# A Nanobody on an Arginine-Studded Face: A Study in Side-Chain Recognition

The target was a DUF1922 domain-containing protein from the TACK group of archaea. The binder was a nanobody, a single antibody domain that reaches its target mainly through three loops, CDR1 to CDR3. Residues are numbered sequentially along each chain.

Target sequence: MIPLSMKRYVVALCHNCGEPRVVRMPARSFLCFRCGCRNSVSKVKFVGASDDIDEATYIAKRVRLARH

Starting binder sequence: EVQLVESGGGLVQPGGSLRLSCAASGFTSSDFDYAWFRQAPGKEREGVSGIDSQTGTTYYADSVKGRFTISSDNAKNTVYLQMNSLRPEDTAVYYCARNERIYDDDGEPVEKDYWGKGTLVTVSS

The predicted pose of the binder on its target:
């Protein structure tokens, strides 16, 4: 099922360490690959979204580089 | 019921290589990802590498990028970490993690994390 208003992929920031992660929707939560904290999708900051996995991955990489 | 069993740890000299394996058994979901974490004495557990089974995207910590490679063989329910050019600061217990997504009767996702017991890697002269 593909929601008309929802992108397939979101780029979310871990609430603990700020590491961006590409999250395939629908999801209620995700594990941060950097710090291991489980994040609720409803409580984290989104910094991008796309139906294209390559675009979502690019957004995540760009955000990660901007943090350093 | 469900299990993650790491293997491949050991003692290696600086500059050496090791390949860690994590065998998953008892899992029922086809929607999952794997990650390797490590914890050195007196330090917080930190992510080393991760791989998302659905997208194929990978994560590497800056300290291991270019030296470590994560891969998975989903037919064998196994994830690997190839560790090259090992350094003393890579000494740690390495843990395998699997995040599994299952959909309930209403189609809503439920995610759970599973952790292995860890395998020790010692990089020392």
């Amino acid at each position: 099922m593909i929601p008309l208003s929802m992108k397939r992929y979101v780029v979310a920031l871990c609430h603990n360490c700020g590491e961006p992660r590409v999250v395939r929707m629908p999801a209620r939560s995700f594990l941060c690959f950097r710090c291991g904290c489980r994040n609720s999708v409803s409580k984290v900051k989104f910094v991008g979204a796309s139906d294209d996995i390559d675009e979502a991955t690019y957004i995540a990489k760009r955000v990660r580089l901007a943090r350093h | 019921e469900v299990q993650l069993v790491e293997s491949g740890g050991g003692l290696v000299q600086p500059g050496g290589s090791l390949r860690l394996s994590c065998a998953a058994s008892g899992f029922t979901s086809s929607d999952f990802d794997y990650a390797w974490f490590r914890q050195a004495p007196g330090k917080e557990r930190e992510g080393v590498s991760g791989i998302d089974s659905q997208t194929g995207t990978t994560y590497y910590a800056d300290s291991v990028k270019g030296r470590f490679t994560i891969s998975s063989d989903n037919a064998k329910n196994t994830v690997y970490l190839q560790m090259n050019s090992l350094r003393p600061e890579d000494t740690a217990v390495y843990y395998c993690a699997r995040n599994e997504r299952i959909y309930d009767d209403d189609g809503e996702p439920v995610e759970k994390d599973y952790w292995g017991k860890g395998t020790l890697v010692t990089v020392s002269s």

Every structure and every outcome described here was computed; none was measured.

The modelled site on the target was rich in positive charge, with R21, R24, R28, R34, R38 and R64 around an exposed aromatic, F33. The starting binder met it with acids: D31 and D33 in CDR1, D52 in CDR2, and E108, E111 and D113 in CDR3 all lay against target arginines. Binder A35, F37 and Y59 packed on target F33, while T55 and T57 in CDR2 touched target I53. This design was the first reference. Each variant was compared with the reference of its moment, and replaced it only if it was predicted to bind better.

## D31E and D33E

The interaction between the target and the D31E, D33E variant was predicted to be essentially unaffected, so the reference stayed. Both CDR1 residues kept their partners: position 31 its salt bridge with target R24, position 33 its salt bridge with target R21 and its packing on F33. Each swap kept the negative charge and only lengthened the side chain, which probably explains the small effect. Binder E108 lost its salt bridge with target R28, at no evident cost.

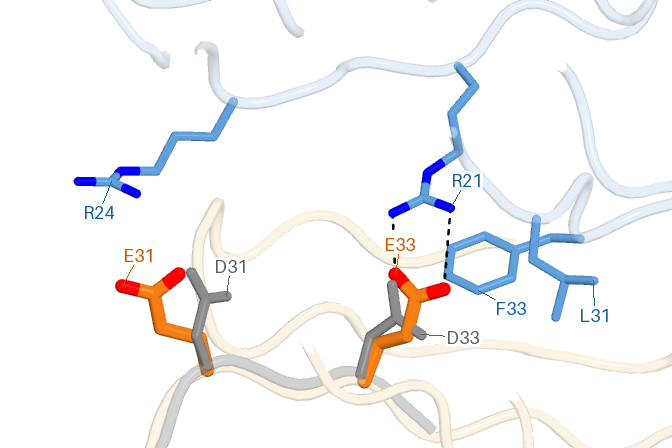
The D31E and D33E swaps in CDR1, old side chains gray and new ones orange, beside target residues R21, R24, L31 and F33 in blue. Dashes in these pictures mark polar contacts in a single prediction; only those that persist from model to model count as bonds in the text.

## E111W

When E111W was put into the binder, predicted affinity for the target fell, and the reference was kept. In CDR3, E111 had hydrogen-bonded to the backbone of target R28 and S29 and to the S29 side chain, and had packed on both residues. W111 made only slight contact with target A27, S29 and R38. Tryptophan is large but has no acid group, so it probably could not replace that hydrogen bonding. Binder Q54 and R101 also lost contacts with target R24, and R101 its packing on A27.

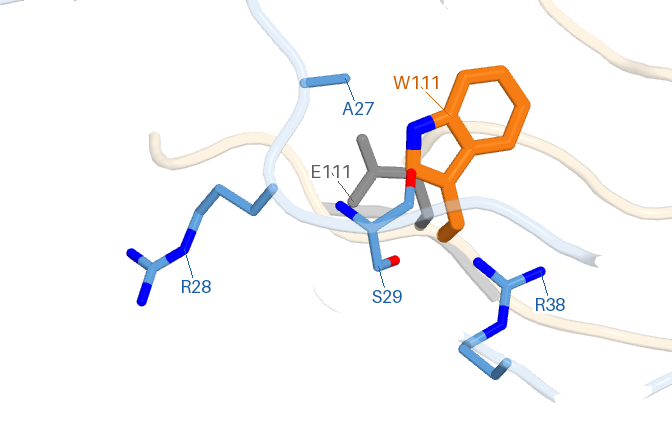
The E111W swap in CDR3, near target residues A27, R28, S29 and R38.

## E100D

With E100D in the binder, affinity for the target was expected to hold steady, and the reference did not change. Position 100, in CDR3, had no lasting contact with the target before or after the swap. One acid replaced another where nothing was being gripped, which is likely why so little happened.

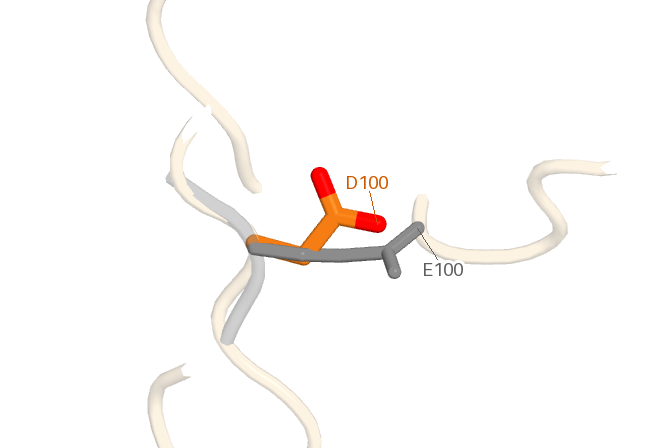
The E100D swap in CDR3, with no target residue close enough to be drawn.

## T57Y

Next to the running best, the T57Y variant was predicted to bind the target better, and it became the new reference. T57, in CDR2, had touched only target I53. Y57 packed instead on target V22, F33 and T57 (the target has a T57 of its own). The likely reason is size and aromaticity: tyrosine offers far more surface to a patch containing a phenylalanine and a valine.

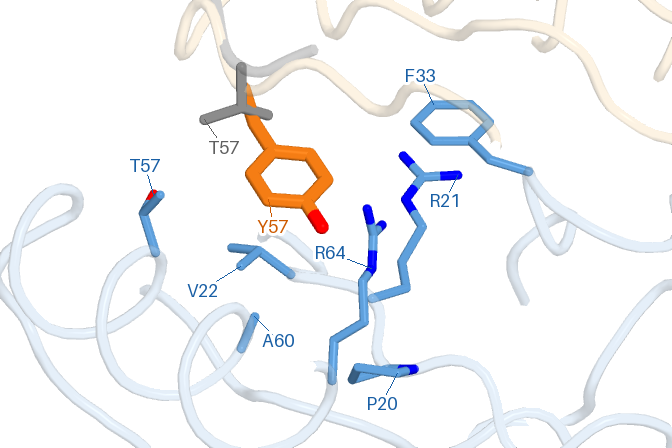
The T57Y swap in CDR2, among target residues P20, R21, V22, F33, T57, A60 and R64.

## R101Y

The R101Y variant's engagement with the target was predicted to fade, so the T57Y design remained the reference. R101, in CDR3, had hydrogen-bonded to the backbone of target R24 and P26 and packed on A27, despite lying near the like charge of R24. Y101 kept the A27 packing and gained a hydrogen bond to target R21, while binder N99 gained one to R38. Relief from the like charge did not pay off in the prediction, perhaps because the backbone hydrogen bonds were lost.

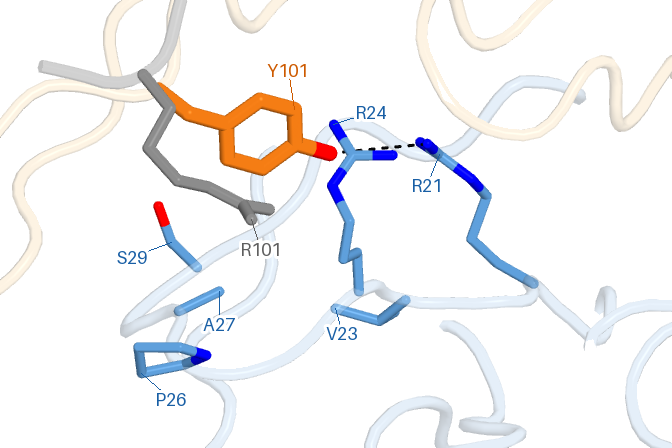
The R101Y swap in CDR3, near target residues R21, V23, R24, P26, A27 and S29.

## T55I

The interaction between the target and the T55I variant was predicted to be about as strong as before, and the reference stood. Position 55, in CDR2, packed on target Y9, R24 and I53 with either side chain. Threonine and isoleucine are similar in shape, so the extra greasy surface probably added little. Neighbouring binder Q54 exchanged its packing on target R24 for a hydrogen bond to it.

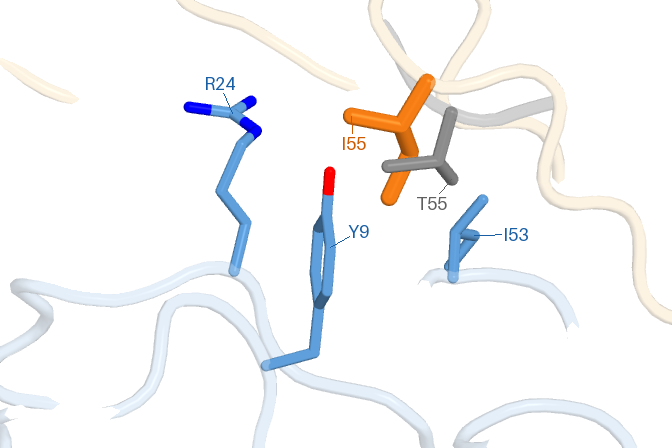
The T55I swap in CDR2, against target residues Y9, R24 and I53.

## G50T and K112Y

When G50T and K112Y went into the binder together, predicted affinity for the target fell, and the reference was retained. G50, at the start of CDR2, had only grazed target F33; T50 packed on it. Yet binder D33 and A35 lost their own packing on F33, and T55 lost target Y9. K112, in CDR3, had been marginal near target R38, and Y112 made no steady contact. Added bulk at position 50 may have displaced its neighbours, but the two swaps were not tested apart.

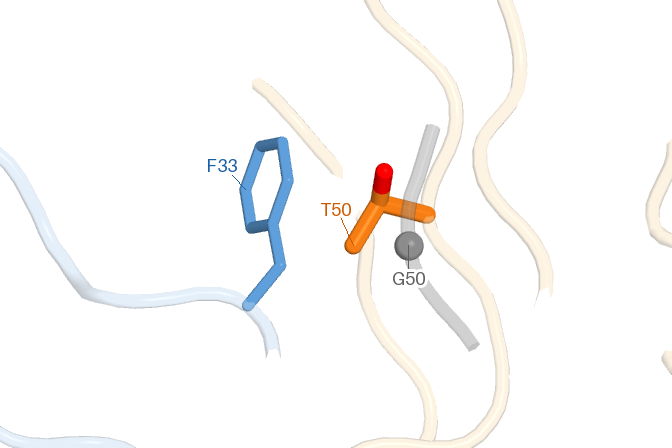
The G50T swap at the start of CDR2, facing target residue F33.

## D33S and D113E

With D33S and D113E in the binder, affinity for the target was predicted to rise, and this pair entered the reference alongside T57Y. D33 had formed salt bridges with target R21 and R24; S33 kept only the packing on F33. In CDR3, E113 preserved the salt bridge with target R38 and packed on that residue rather than on L31. Binder D31 also lost its salt bridge with R24. In CDR2, however, T55 gained packing on target V22, Y57 gained A60, and the backbone of T58 hydrogen-bonded to K61. Those gains may have outweighed the lost charge pairs, but neither swap can claim the credit alone.

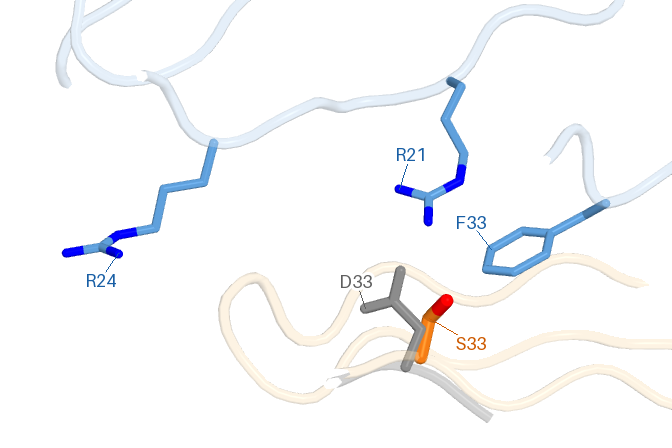
The D33S swap in CDR1, near target residues R21, R24 and F33.

## N99K and E113F

Next to the running best, the N99K, E113F variant was predicted to bind the target far worse, and it was set aside. In the reference, CDR3 residue N99 packed on target L31 and hydrogen-bonded to R38, while E113 held R38 through a salt bridge. The model gave no trustworthy placement for the variant, so its new contacts cannot be read. One plausible factor is that K99 would have brought positive charge towards positively charged R38, though the swaps were made together.

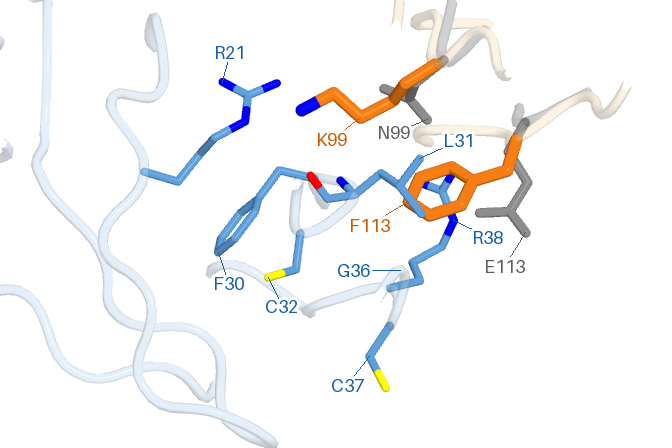
The N99K and E113F swaps laid onto the earlier design's pose, near target residues R21, F30, L31, C32, G36, C37 and R38.

## G50R and D52Y

The G50R, D52Y variant's engagement with the target was predicted to fade severely, and the reference was unchanged. D52, in CDR2, had formed a salt bridge with target R21; G50 had sat lightly by F33. Again the predicted pose was too uncertain to supply new contacts. The pair removed a negative charge and added a positive one on a face already crowded with arginines, which probably hurt, but the two effects cannot be separated.

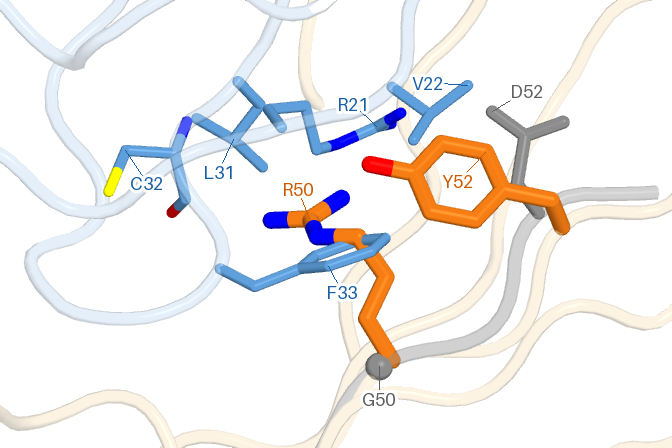
The G50R and D52Y swaps laid onto the earlier design's pose, near target residues R21, V22, L31, C32 and F33.

## Y34W and N99D

The interaction between the target and the Y34W, N99D variant was predicted to benefit, and both swaps joined the reference. W34, in CDR1, grazed target F33 just as Y34 had. In CDR3, D99 kept its packing on target L31, hydrogen-bonded to the L31 backbone and formed a salt bridge with R38, where N99 had offered a neutral hydrogen bond. Gaining a negative charge beside an arginine is the likeliest contribution, although Y34W was never isolated. Binder W115 also gained packing on L31, while Y103 lost a hydrogen bond to the backbone of P26.

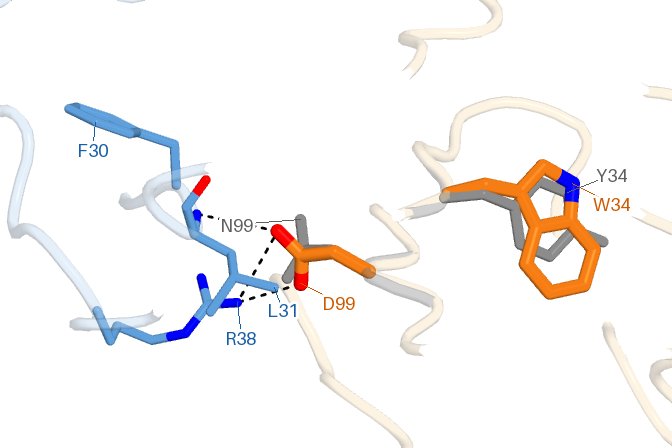
The Y34W and N99D swaps, with target residues F30, L31 and R38.

## Q54G and E111G

When Q54G and E111G were put into the binder, predicted affinity for the target fell, and the reference held its place. Q54, in CDR2, had hydrogen-bonded to and packed on target R24; G54 had no steady contact. E111 had gripped target R28 and S29, whereas G111 kept only a hydrogen bond from its own backbone to S29. Glycine has no side chain to make such contacts, a probable cause at both positions. New hydrogen bonds from binder R101 to the backbone of target R24 and P26 did not make up the difference.

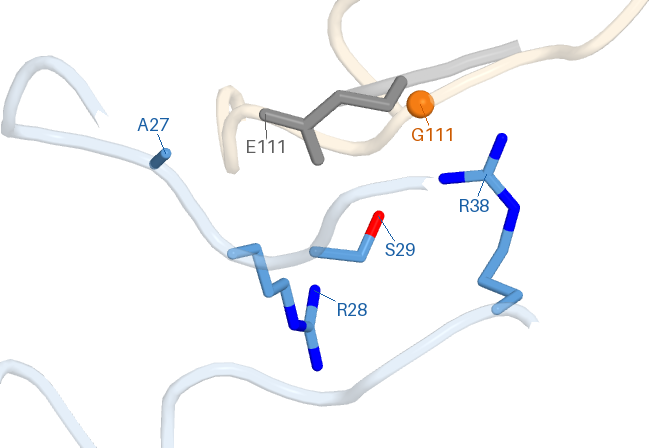
The E111G swap in CDR3, near target residues A27, R28, S29 and R38.

## E113V

With E113V in the binder, affinity for the target was predicted to hold steady, and the reference was not replaced. E113 had formed a salt bridge with target R38; V113 only brushed L31 and R38. Binder D99 offered a negative charge to the same arginine, which may have made the one at 113 dispensable. Packing on target L31 also passed from binder W115 to F37.

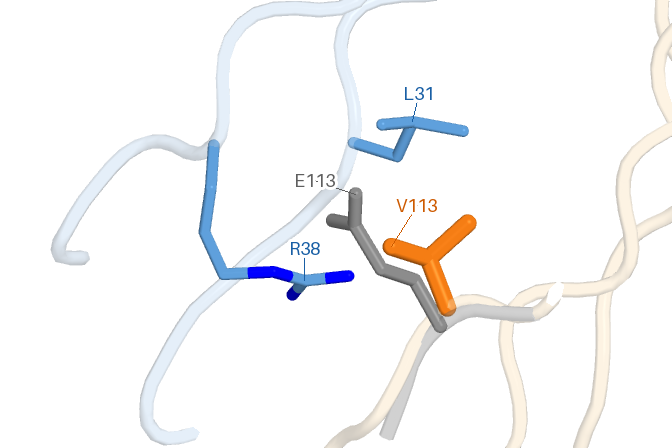
The E113V swap in CDR3, beside target residues L31 and R38.

## Y57R and E111L

Next to the running best, the Y57R, E111L variant was predicted to bind the target far worse, and it was not adopted. Y57 had packed on target R21, V22, F33, T57, A60 and K61; R57 formed a salt bridge with target D54 instead. L111 packed on target A27, S29 and F30, but lost the hydrogen bonds of the glutamate side chain. Trading broad aromatic contact for a positive charge, near target R21 and K61, probably contributed, as may the loss at 111.

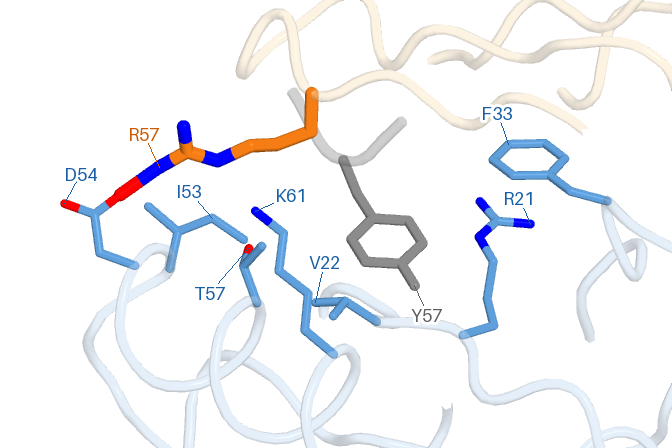
The Y57R swap in CDR2, near target residues R21, V22, F33, I53, D54, T57 and K61.

## D52F and Y57F

The D52F, Y57F variant's engagement with the target was predicted to weaken greatly, so the reference stayed. F52 packed on target R21 and V22, but the salt bridge from D52 to R21 was gone. F57 kept only V22 and T57 of the target residues Y57 had touched, and the backbone hydrogen bond from binder T58 to K61 disappeared. Losing the charge at 52 is a likely part of the cause; the share due to Y57F is unknown.

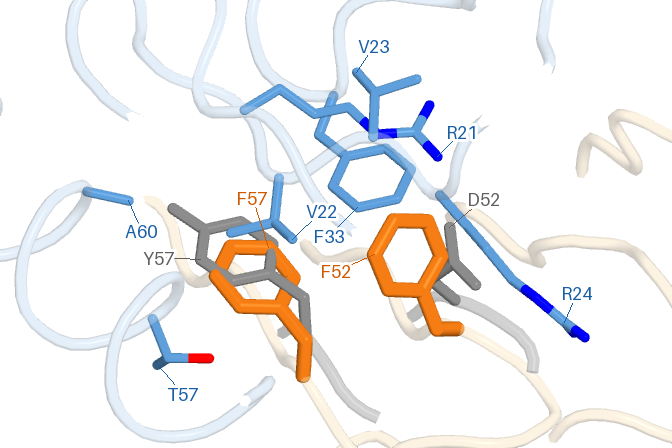
The D52F and Y57F swaps in CDR2, near target residues R21, V22, V23, R24, F33, T57 and A60.

## Q54E and T58Q

The interaction between the target and the Q54E, T58Q variant was predicted to be little changed, and the reference remained. E54 still packed on target R24 and replaced a hydrogen bond with a salt bridge. Q58, also in CDR2, lost the backbone hydrogen bond to target K61. A gain and a loss may have cancelled out, though the pair was not separated.

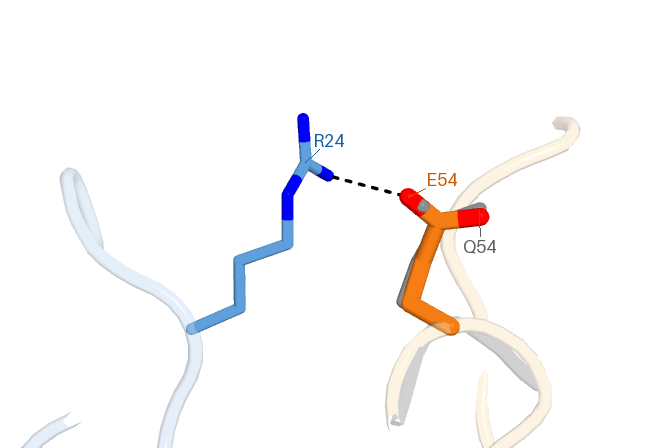
The Q54E swap in CDR2, facing target residue R24.

## The best design

The best design overall carried D33S, Y34W, T57Y, N99D and D113E, and was predicted to bind far better than the starting binder.

Final binder sequence: EVQLVESGGGLVQPGGSLRLSCAASGFTSSDFSWAWFRQAPGKEREGVSGIDSQTGYTYYADSVKGRFTISSDNAKNTVYLQMNSLRPEDTAVYYCARDERIYDDDGEPVEKEYWGKGTLVTVSS

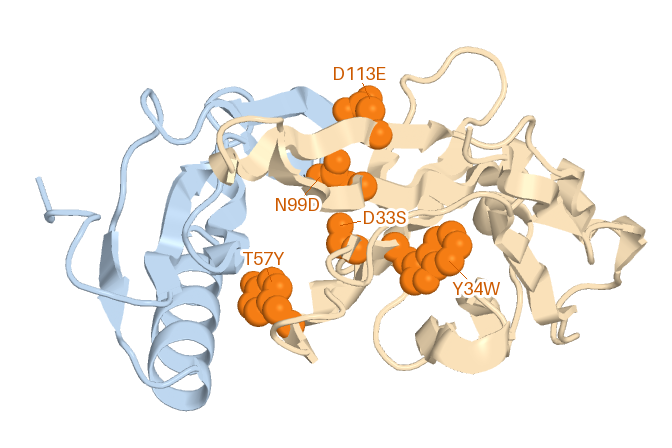
The whole final complex, target pale blue and binder pale orange, with the side chains that differ from the start as orange spheres.

## What this target wants from a binder

The predictions favor a binder that sets a few well-placed acids against the target's arginines and broad aromatic surface around F33.

Position 57 most clearly favored tyrosine: T57Y helped on its own, while arginine and phenylalanine each appeared in much weaker pairs. Position 111 favored glutamate, whose side chain held target R28 and S29; tryptophan alone was worse, and glycine and leucine fell in company. Aspartate at 52, facing target R21, looked valuable, though both replacements came with a second swap. Aspartate at 99 suited target L31 and R38, again with a partner swap. Arginine at 101 was preferred to tyrosine.

Not every acid mattered equally. Serine at 33 belonged to an improved pair, and valine at 113 cost nothing noticeable once D99 was present. Position 54 accepted glutamine or glutamate against target R24, position 55 threonine or isoleucine, and position 100 either acid.

The predictions advise against extra positive charge facing the arginines and, more tentatively, against bulk at position 50. They also caution against counting contacts: new packing did not reliably compensate for a lost charge pair or hydrogen bond, and some charge pairs proved expendable.